Target, an HTH cro/C1-type domain-containing protein from Bradyrhizobium: MNKVQRIKSPSGEDMVVLSAADYERLVEAAEDQRDSEIAERSRKAIERGEIETLTSAEAKELLATKSPLAFWRNKRGLTQGALSKASGVAQGFISEIEAGNKPGTAATLKKLATVLKLTVDDLI

Starting binder, a nanobody numbered sequentially: QVQLQESGGGLVQAGGSLRLSCAASGNIRSMFFIGWYRQAPGKEREFVAGILSWITLSADSVKGRFTISRDNAKNTVYLQMNSLKPEDTAVYYCAARERLETTVYWGQGTQVTVSS

In silico complex, binder last:
Amino acid sequence: MNKVQRIKSPSGEDMVVLSAADYERLVEAAEDQRDSEIAERSRKAIERGEIETLTSAEAKELLATKSPLAFWRNKRGLTQGALSKASGVAQGFISEIEAGNKPGTAATLKKLATVLKLTVDDLI
Amino acid sequence: QVQLQESGGGLVQAGGSLRLSCAASGNIRSMFFIGWYRQAPGKEREFVAGILSWITLSADSVKGRFTISRDNAKNTVYLQMNSLKPEDTAVYYCAARERLETTVYWGQGTQVTVSS
Repeated sequence: MNKVQRIKSPSGEDMVVLSAADYERLVEAAEDQRDSEIAERSRKAIERGEIETLTSAEAKELLATKSPLAFWRNKRGLTQGALSKASGVAQGFISEIEAGNKPGTAATLKKLATVLKLTVDDLI
Repeated sequence: QVQLQESGGGLVQAGGSLRLSCAASGNIRSMFFIGWYRQAPGKEREFVAGILSWITLSADSVKGRFTISRDNAKNTVYLQMNSLKPEDTAVYYCAARERLETTVYWGQGTQVTVSS
């Protein structure tokens, strides 16, 4: 029979005494439950179509790219001109952001991200 | 410098499951990319799954069977691998890239072996 011993802290708080092995088992079980919940949310996102699919070549390009904006624009099948028209951002400015000549303002990047169905963080 | 440590590899029967973990020394929320690649003997390293800020990425060959997730409190990324097949046998590497940089950091790899 495994009864949990109970004690009081100096401030009067109820506490329990556990062996280190029991404590480690409880922590691991809680972590496993959290991990299962995270996996379940990811699986449901796949079912809703929220996962981008990349080929190995695309993933290699994404990791190496100096311009996430150019990568995602190409992945969406847009020219710089088409992105300009859809976002209201001047094509020359898009070109300069992609070349690394200008960083783009938060407002500009938000307009581009909205058209590309991304967040600003995905472009920087 | 970002350091990545994989764990969770091992031997498993076909149809089984494994969960890989990648613990990072840097804040994974600030990464441009963090994810998994694999390399079978005699083959080139290939993309498996990854996370950008709000987007999960998956190779076609594992879509529906492998799920990537992260736990910011533990600063850890997970790869849940279900319905494993012998062709999934490989060394699995965690990879990360920080924002505004082009350097890619790699872990040491963890072996996954799927027996028929």

The starting site includes the target's Ile51–Leu54 stretch, a helical patch around Leu62 and Leu63, and the acidic end near Asp121. All structures are computed, and each reported effect rests on a prediction rather than a measurement.

## Mutant 1

Problem: Binder Ser53 grazes target Asp121, Thr56 contacts target Ile51 and Glu52, and Arg97 hydrogen-bonds to the target backbone around Leu63. What is the verdict on S53Y, T56S and R97D?

Solution: Unfavourable, with much weaker predicted binding and no reliable pose. Aspartate cannot donate arginine's side-chain hydrogen bonds, which may contribute.

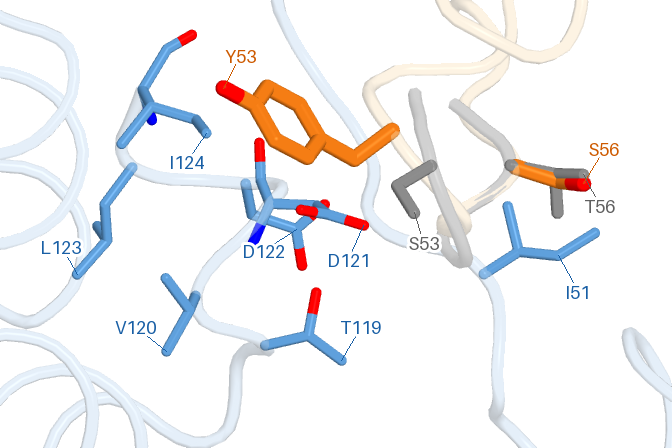
S53Y and T56S overlaid on the earlier pose near target Ile51 and Asp121, with old side chains gray, new ones orange and target residues blue. Here and below, any dashes link polar atoms that lie close in one sampled model; the discussion ignores those that don't recur across predictions.

## Mutant 2

Problem: Binder Ser53 borders target Asp121 and Asp122, while Thr56 rests on target Ile51. After S53R and T56D, how well does this binder bind?

Solution: Far less well, the prediction says, with no dependable placement. A charge beside nonpolar Ile51 may be costly.

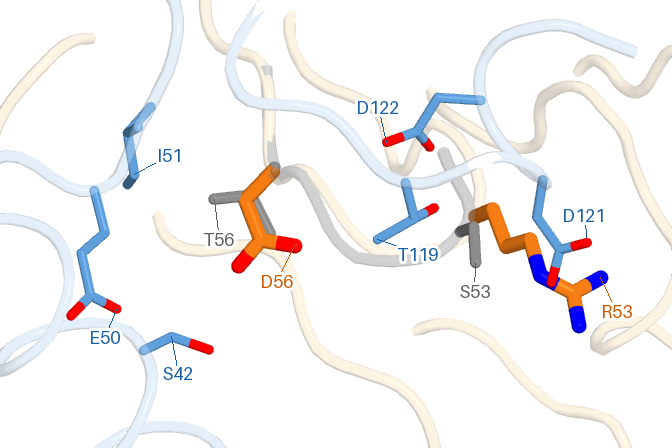
T56D and S53R overlaid on the earlier pose near target Ile51, Asp121 and Asp122.

## Mutant 3

Problem: Binder Ser53 skims target Thr119, and Val104 meets target Leu63. True or false: with S53W and V104I, the binder no longer binds as well as the running best.

Solution: True; predicted binding falls sharply and the pose is uncertain. Either larger side chain might fit poorly.

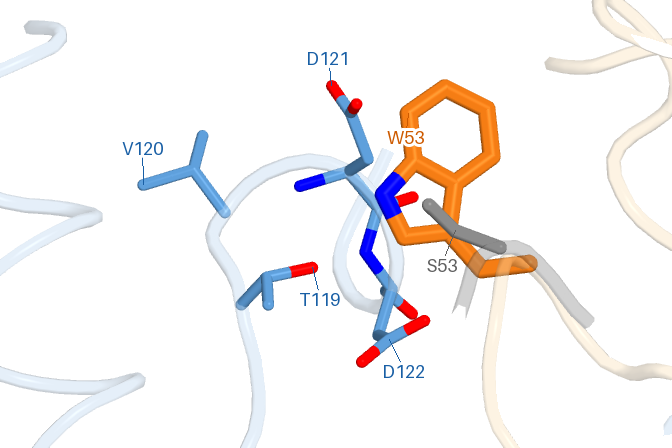
S53W overlaid on the earlier pose near target Thr119 to Asp122.

## Mutant 4

Problem: Binder Leu57 lies against target Glu52 and Leu54, Arg97 grips the target backbone, and Leu100 brushes target Ile124. Do L57D, R97K and L100M strengthen, weaken or preserve binding?

Solution: They greatly weaken it, by this estimate, and no trustworthy pose emerges. Asp57 would put a negative charge beside target Glu52.

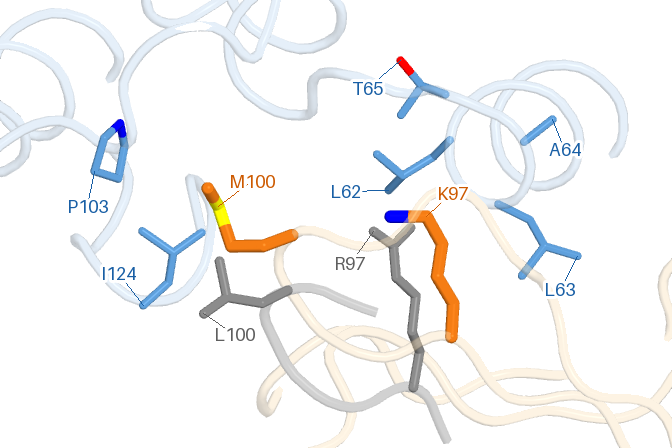
R97K and L100M near target Leu62 to Thr65 and Ile124.

## Mutant 5

Problem: Binder Phe33 touches target Leu63, Ser53 grazes target Asp121, and Ile55 rests on target Glu52. Would F33I, S53K and I55R help or hurt?

Solution: They are predicted to help, making this the running best. Ile33 meets target Leu62 and Lys53 meets target Asp121. Arg55 forms a salt bridge with target Asp122 and a hydrogen bond to the backbone of target Lys117, despite nearby target Arg76. Positive charge probably suits this acidic patch, though no single change can claim the gain.

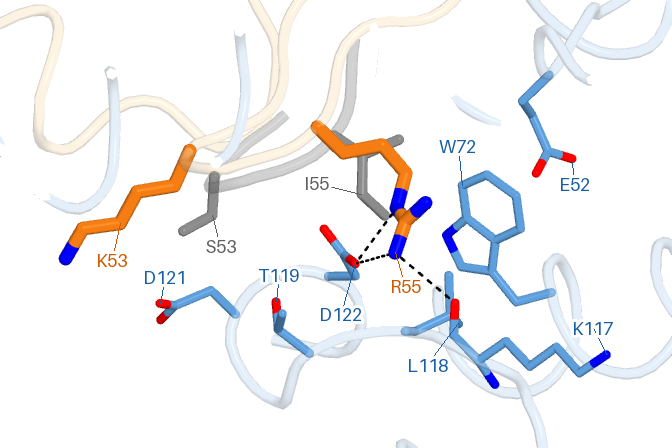
I55R and S53K near target Lys117, Asp121 and Asp122, with the old binder overlaid on the new pose.

## Mutant 6

Problem: Binder Phe32 sits against target Leu62 and Pro68, and Arg97 bonds to the backbone of target Leu63 and Thr65. Is the F32I, R97K mutant predicted to be the better binder?

Solution: No, it is predicted far worse. Ile32 makes no lasting contact, and Lys97 touches Leu63 without the hydrogen bonds. Aromatic reach and arginine's branched donor group may both matter.

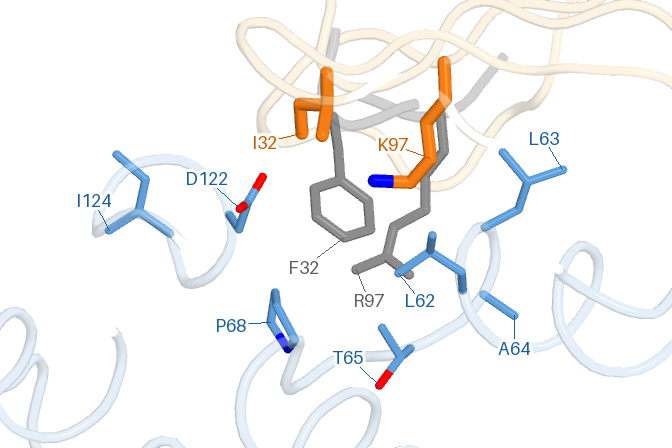
R97K and F32I near target Leu62, Leu63, Thr65 and Pro68.

## Mutant 7

Problem: Binder Trp54 hydrogen-bonds to target Asp121, Arg55 pairs with target Asp122, and Thr56 now lacks a steady partner. What is the verdict on W54Y, R55A and T56S?

Solution: Very unfavourable for predicted binding. Tyr54 touches target Ile38 and Thr119, while Ala55 and Ser56 only skim the surface. Losing the salt bridge is a plausible cause.

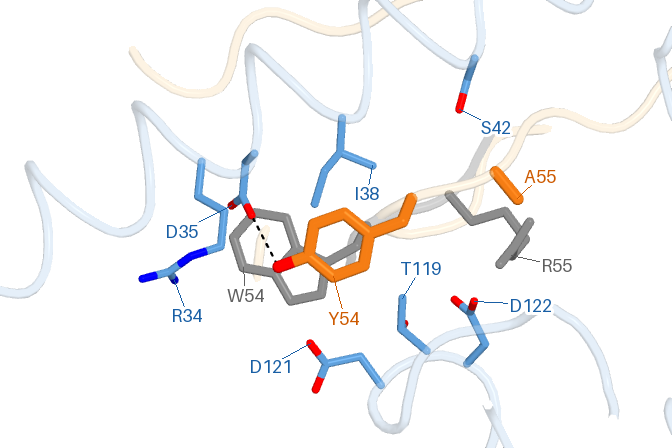
W54Y and R55A near target Ile38, Thr119 and Asp122.

## Mutant 8

Problem: Binder Ser58 pairs backbone to backbone with target Glu52 and Leu54, and Val104 touches target Leu63. After S58A and V104L, how well does this binder bind?

Solution: Much less well in the model, with no convincing pose. Alanine can make the same backbone bonds, so the contacts leave this unexplained.

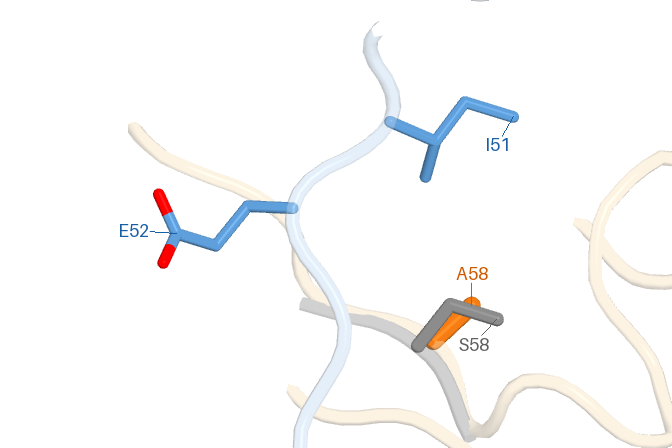
S58A overlaid on the earlier pose near target Ile51 and Glu52.

## Mutant 9

Problem: Binder Arg29 pairs with target Glu31, Leu57 contacts target Glu52, Leu54 and Trp72, and Val104 meets target Leu63. True or false: R29V, L57G and V104L leave binding weaker than the running best's.

Solution: True; it is predicted far weaker, and placement is unreliable. Removing a charge pair and leucine's packing could both contribute.

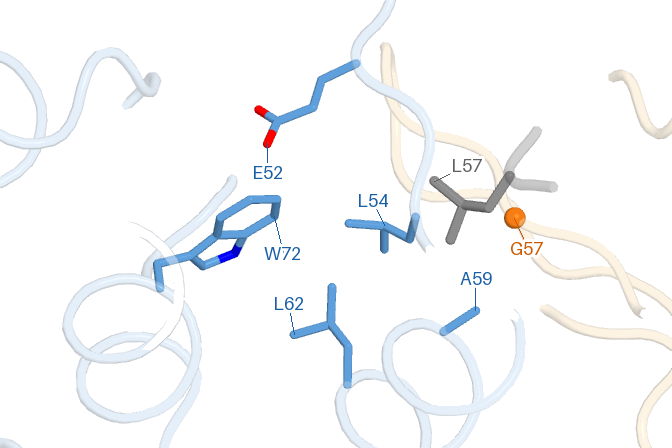
L57G near target Glu52, Leu54 and Trp72.

## Mutant 10

Problem: Binder Leu57 nestles against target Leu54 and Trp72, and Val104 against target Leu63. Do L57I and V104P strengthen, weaken or preserve binding?

Solution: They weaken it greatly, by this estimate, leaving the pose unresolved. Isoleucine branches differently and proline constrains the backbone, so shape may matter as well as hydrophobicity.

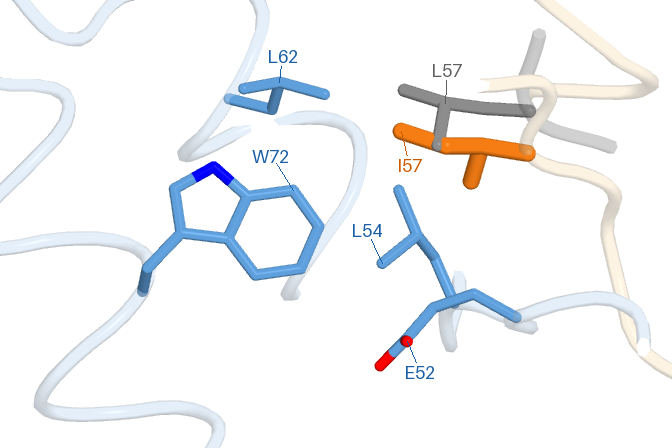
L57I near target Leu54, Leu62 and Trp72.

## Mutant 11

Problem: Binder Leu57 and Ser58 run alongside target Glu52 to Leu54. Would L57K and S58D help or hurt?

Solution: They are predicted to hurt badly, with no credible pose. Lysine may be a poor substitute for leucine against target Leu54 and Trp72.

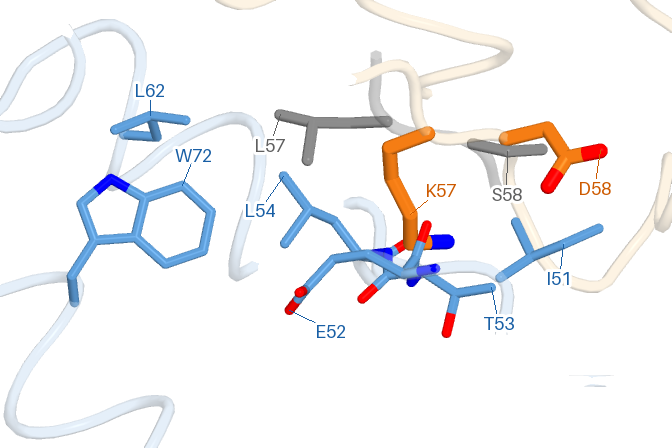
L57K and S58D overlaid on the earlier pose near target Glu52, Leu54 and Trp72.

## Mutant 12

Problem: Binder Ile33 touches target Leu62, Arg55 pairs with target Asp122, and Arg99 bonds to the backbone of target Asp121 and Ile124. Is the I33V, R55V, R99T mutant predicted to be better?

Solution: No, it is predicted much worse and cannot be placed reliably. The acidic patch loses its arginine partners, a likely cost.

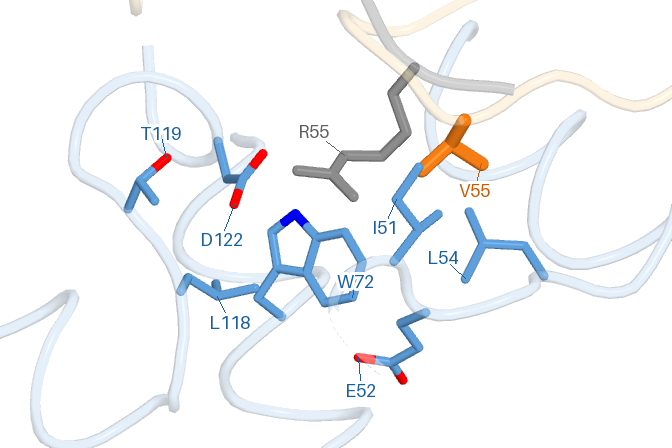
R55V near target Glu52, Leu118 and Asp122.

## Mutant 13

Problem: Binder Phe32 contacts target Leu62 and Pro68, Arg55 pairs with target Asp122, and Ser58 bonds to the target backbone. What is the verdict on F32A, R55H and S58R?

Solution: Unfavourable, with weaker predicted binding. Arg58 keeps the backbone bonds, but Ala32 and His55 make only glancing contact, probably explaining the decline.

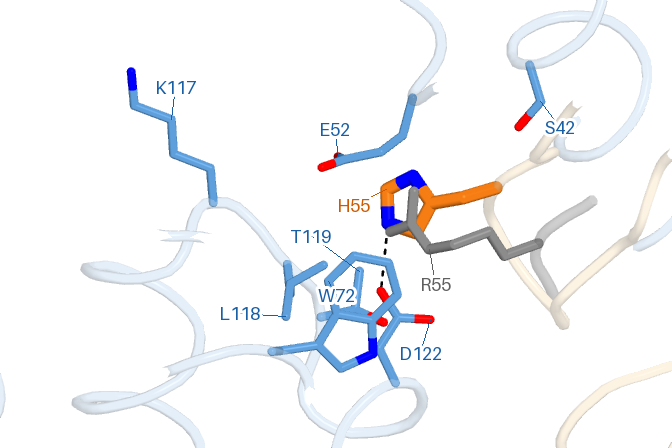
R55H near target Ser42, Leu118 and Asp122.

## Mutant 14

Problem: Binder Phe32 rests on target Leu62 and Pro68, while Thr56 has no steady partner. After F32Y and T56L, how well does this binder bind?

Solution: Better, by prediction, so it becomes the running best. Tyr32 keeps the packing and adds hydrogen bonds to target Trp72 and the backbone of target Asp122. Leu56 meets target Ser42 and Ile51 and pairs with the backbone of target Glu52. The added hydroxyl and nonpolar surface may both help.

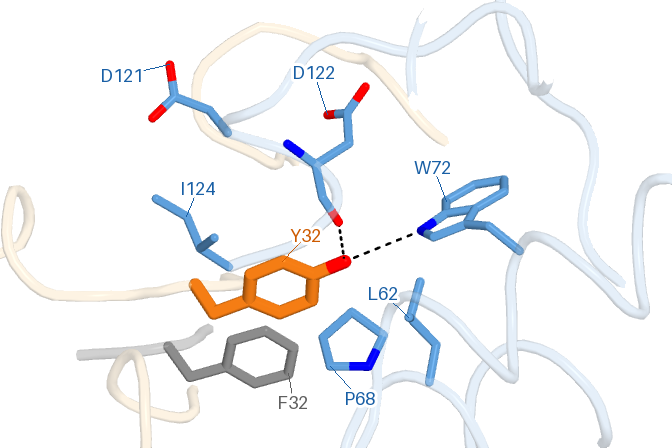
F32Y near target Leu62, Pro68, Trp72 and Asp122.

## Mutant 15

Problem: Binder Ile33 touches target Leu62 and Leu63, Trp54 contacts target Ile38, Arg41 and Asp121, and Arg55 pairs with target Asp122. True or false: I33M, W54R and R55N leave binding weaker than the running best's.

Solution: True; predicted binding declines. Met33 keeps only Leu62, Arg54 approaches the like-charged target Arg34, and Asn55 trades the salt bridge for a hydrogen bond. Poorer charge matching is a likely reason.

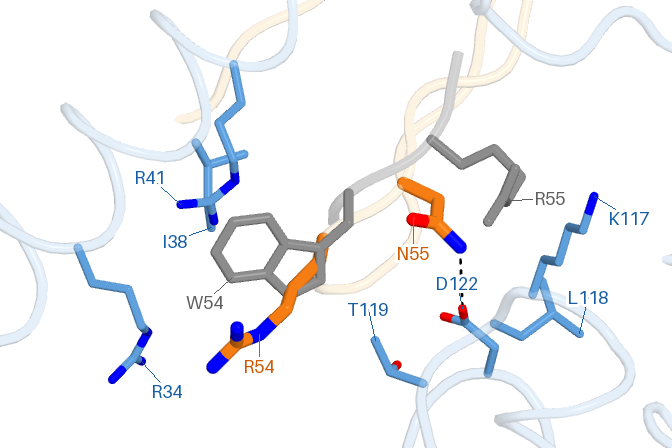
R55N and W54R near target Arg34, Ile38 and Asp122.

## Mutant 16

Problem: Binder Leu52 touches target Asp122, Trp54 packs against and bonds to target Asp121, and Leu100 brushes target Ile124. Do L52I, W54D and L100G strengthen, weaken or preserve binding?

Solution: They strengthen it, by this estimate, and are kept. Ile52 touches both aspartates, Asp54 has no stable contact, and Gly100 still brushes Ile124. Salt bridges appear from binder Arg55 to target Glu52 and from binder Arg99 to target Asp121. These may outweigh the lost tryptophan contacts, though the responsible change is unclear.

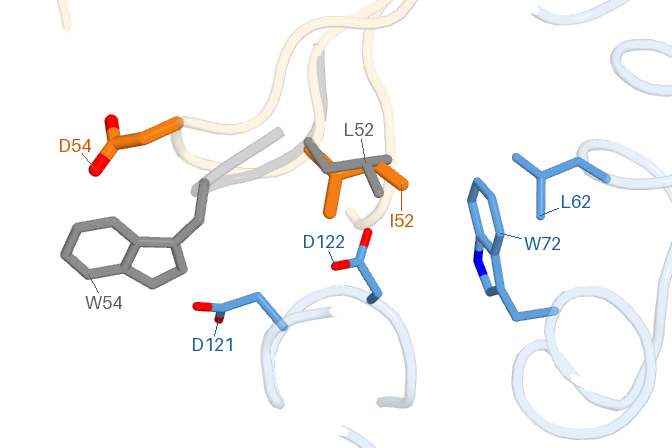
L52I and W54D near target Asp121 and Asp122, with the old binder overlaid on the new pose.

## What the target wants

Mutant 16 is the overall best, with a confidently modelled interface and far better predicted binding than the start. It carries F32Y, F33I, L52I, S53K, W54D, I55R, T56L and L100G.

Final sequence: QVQLQESGGGLVQAGGSLRLSCAASGNIRSMYIIGWYRQAPGKEREFVAGIIKDRLLSADSVKGRFTISRDNAKNTVYLQMNSLKPEDTAVYYCAARERGETTVYWGQGTQVTVSS

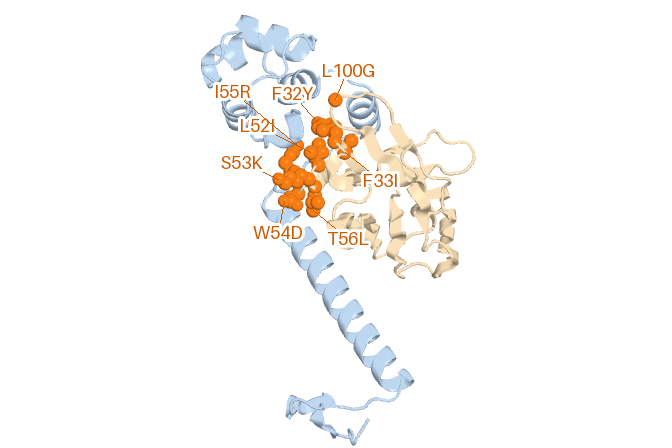
The final complex, with the target pale blue, the binder pale orange and changed side chains as orange spheres.

The predictions favor binder Lys53, Arg55 and Arg99 against the acidic target residues Glu52, Asp121 and Asp122. They favor an aromatic at binder position 32, with tyrosine offering both packing and hydrogen bonds. Binder Leu56, Leu57 and Ser58 supply packing and backbone pairing along target Ile51–Leu54, while binder Arg97 and Val104 hold the region around target Leu63. Binder Trp54 appears dispensable.

The predictions discourage removing the ring at binder position 32 or replacing Arg55, Leu57, Arg97 or Val104, even with similar residues. Every mutant combines changes, so these individual preferences remain inferences.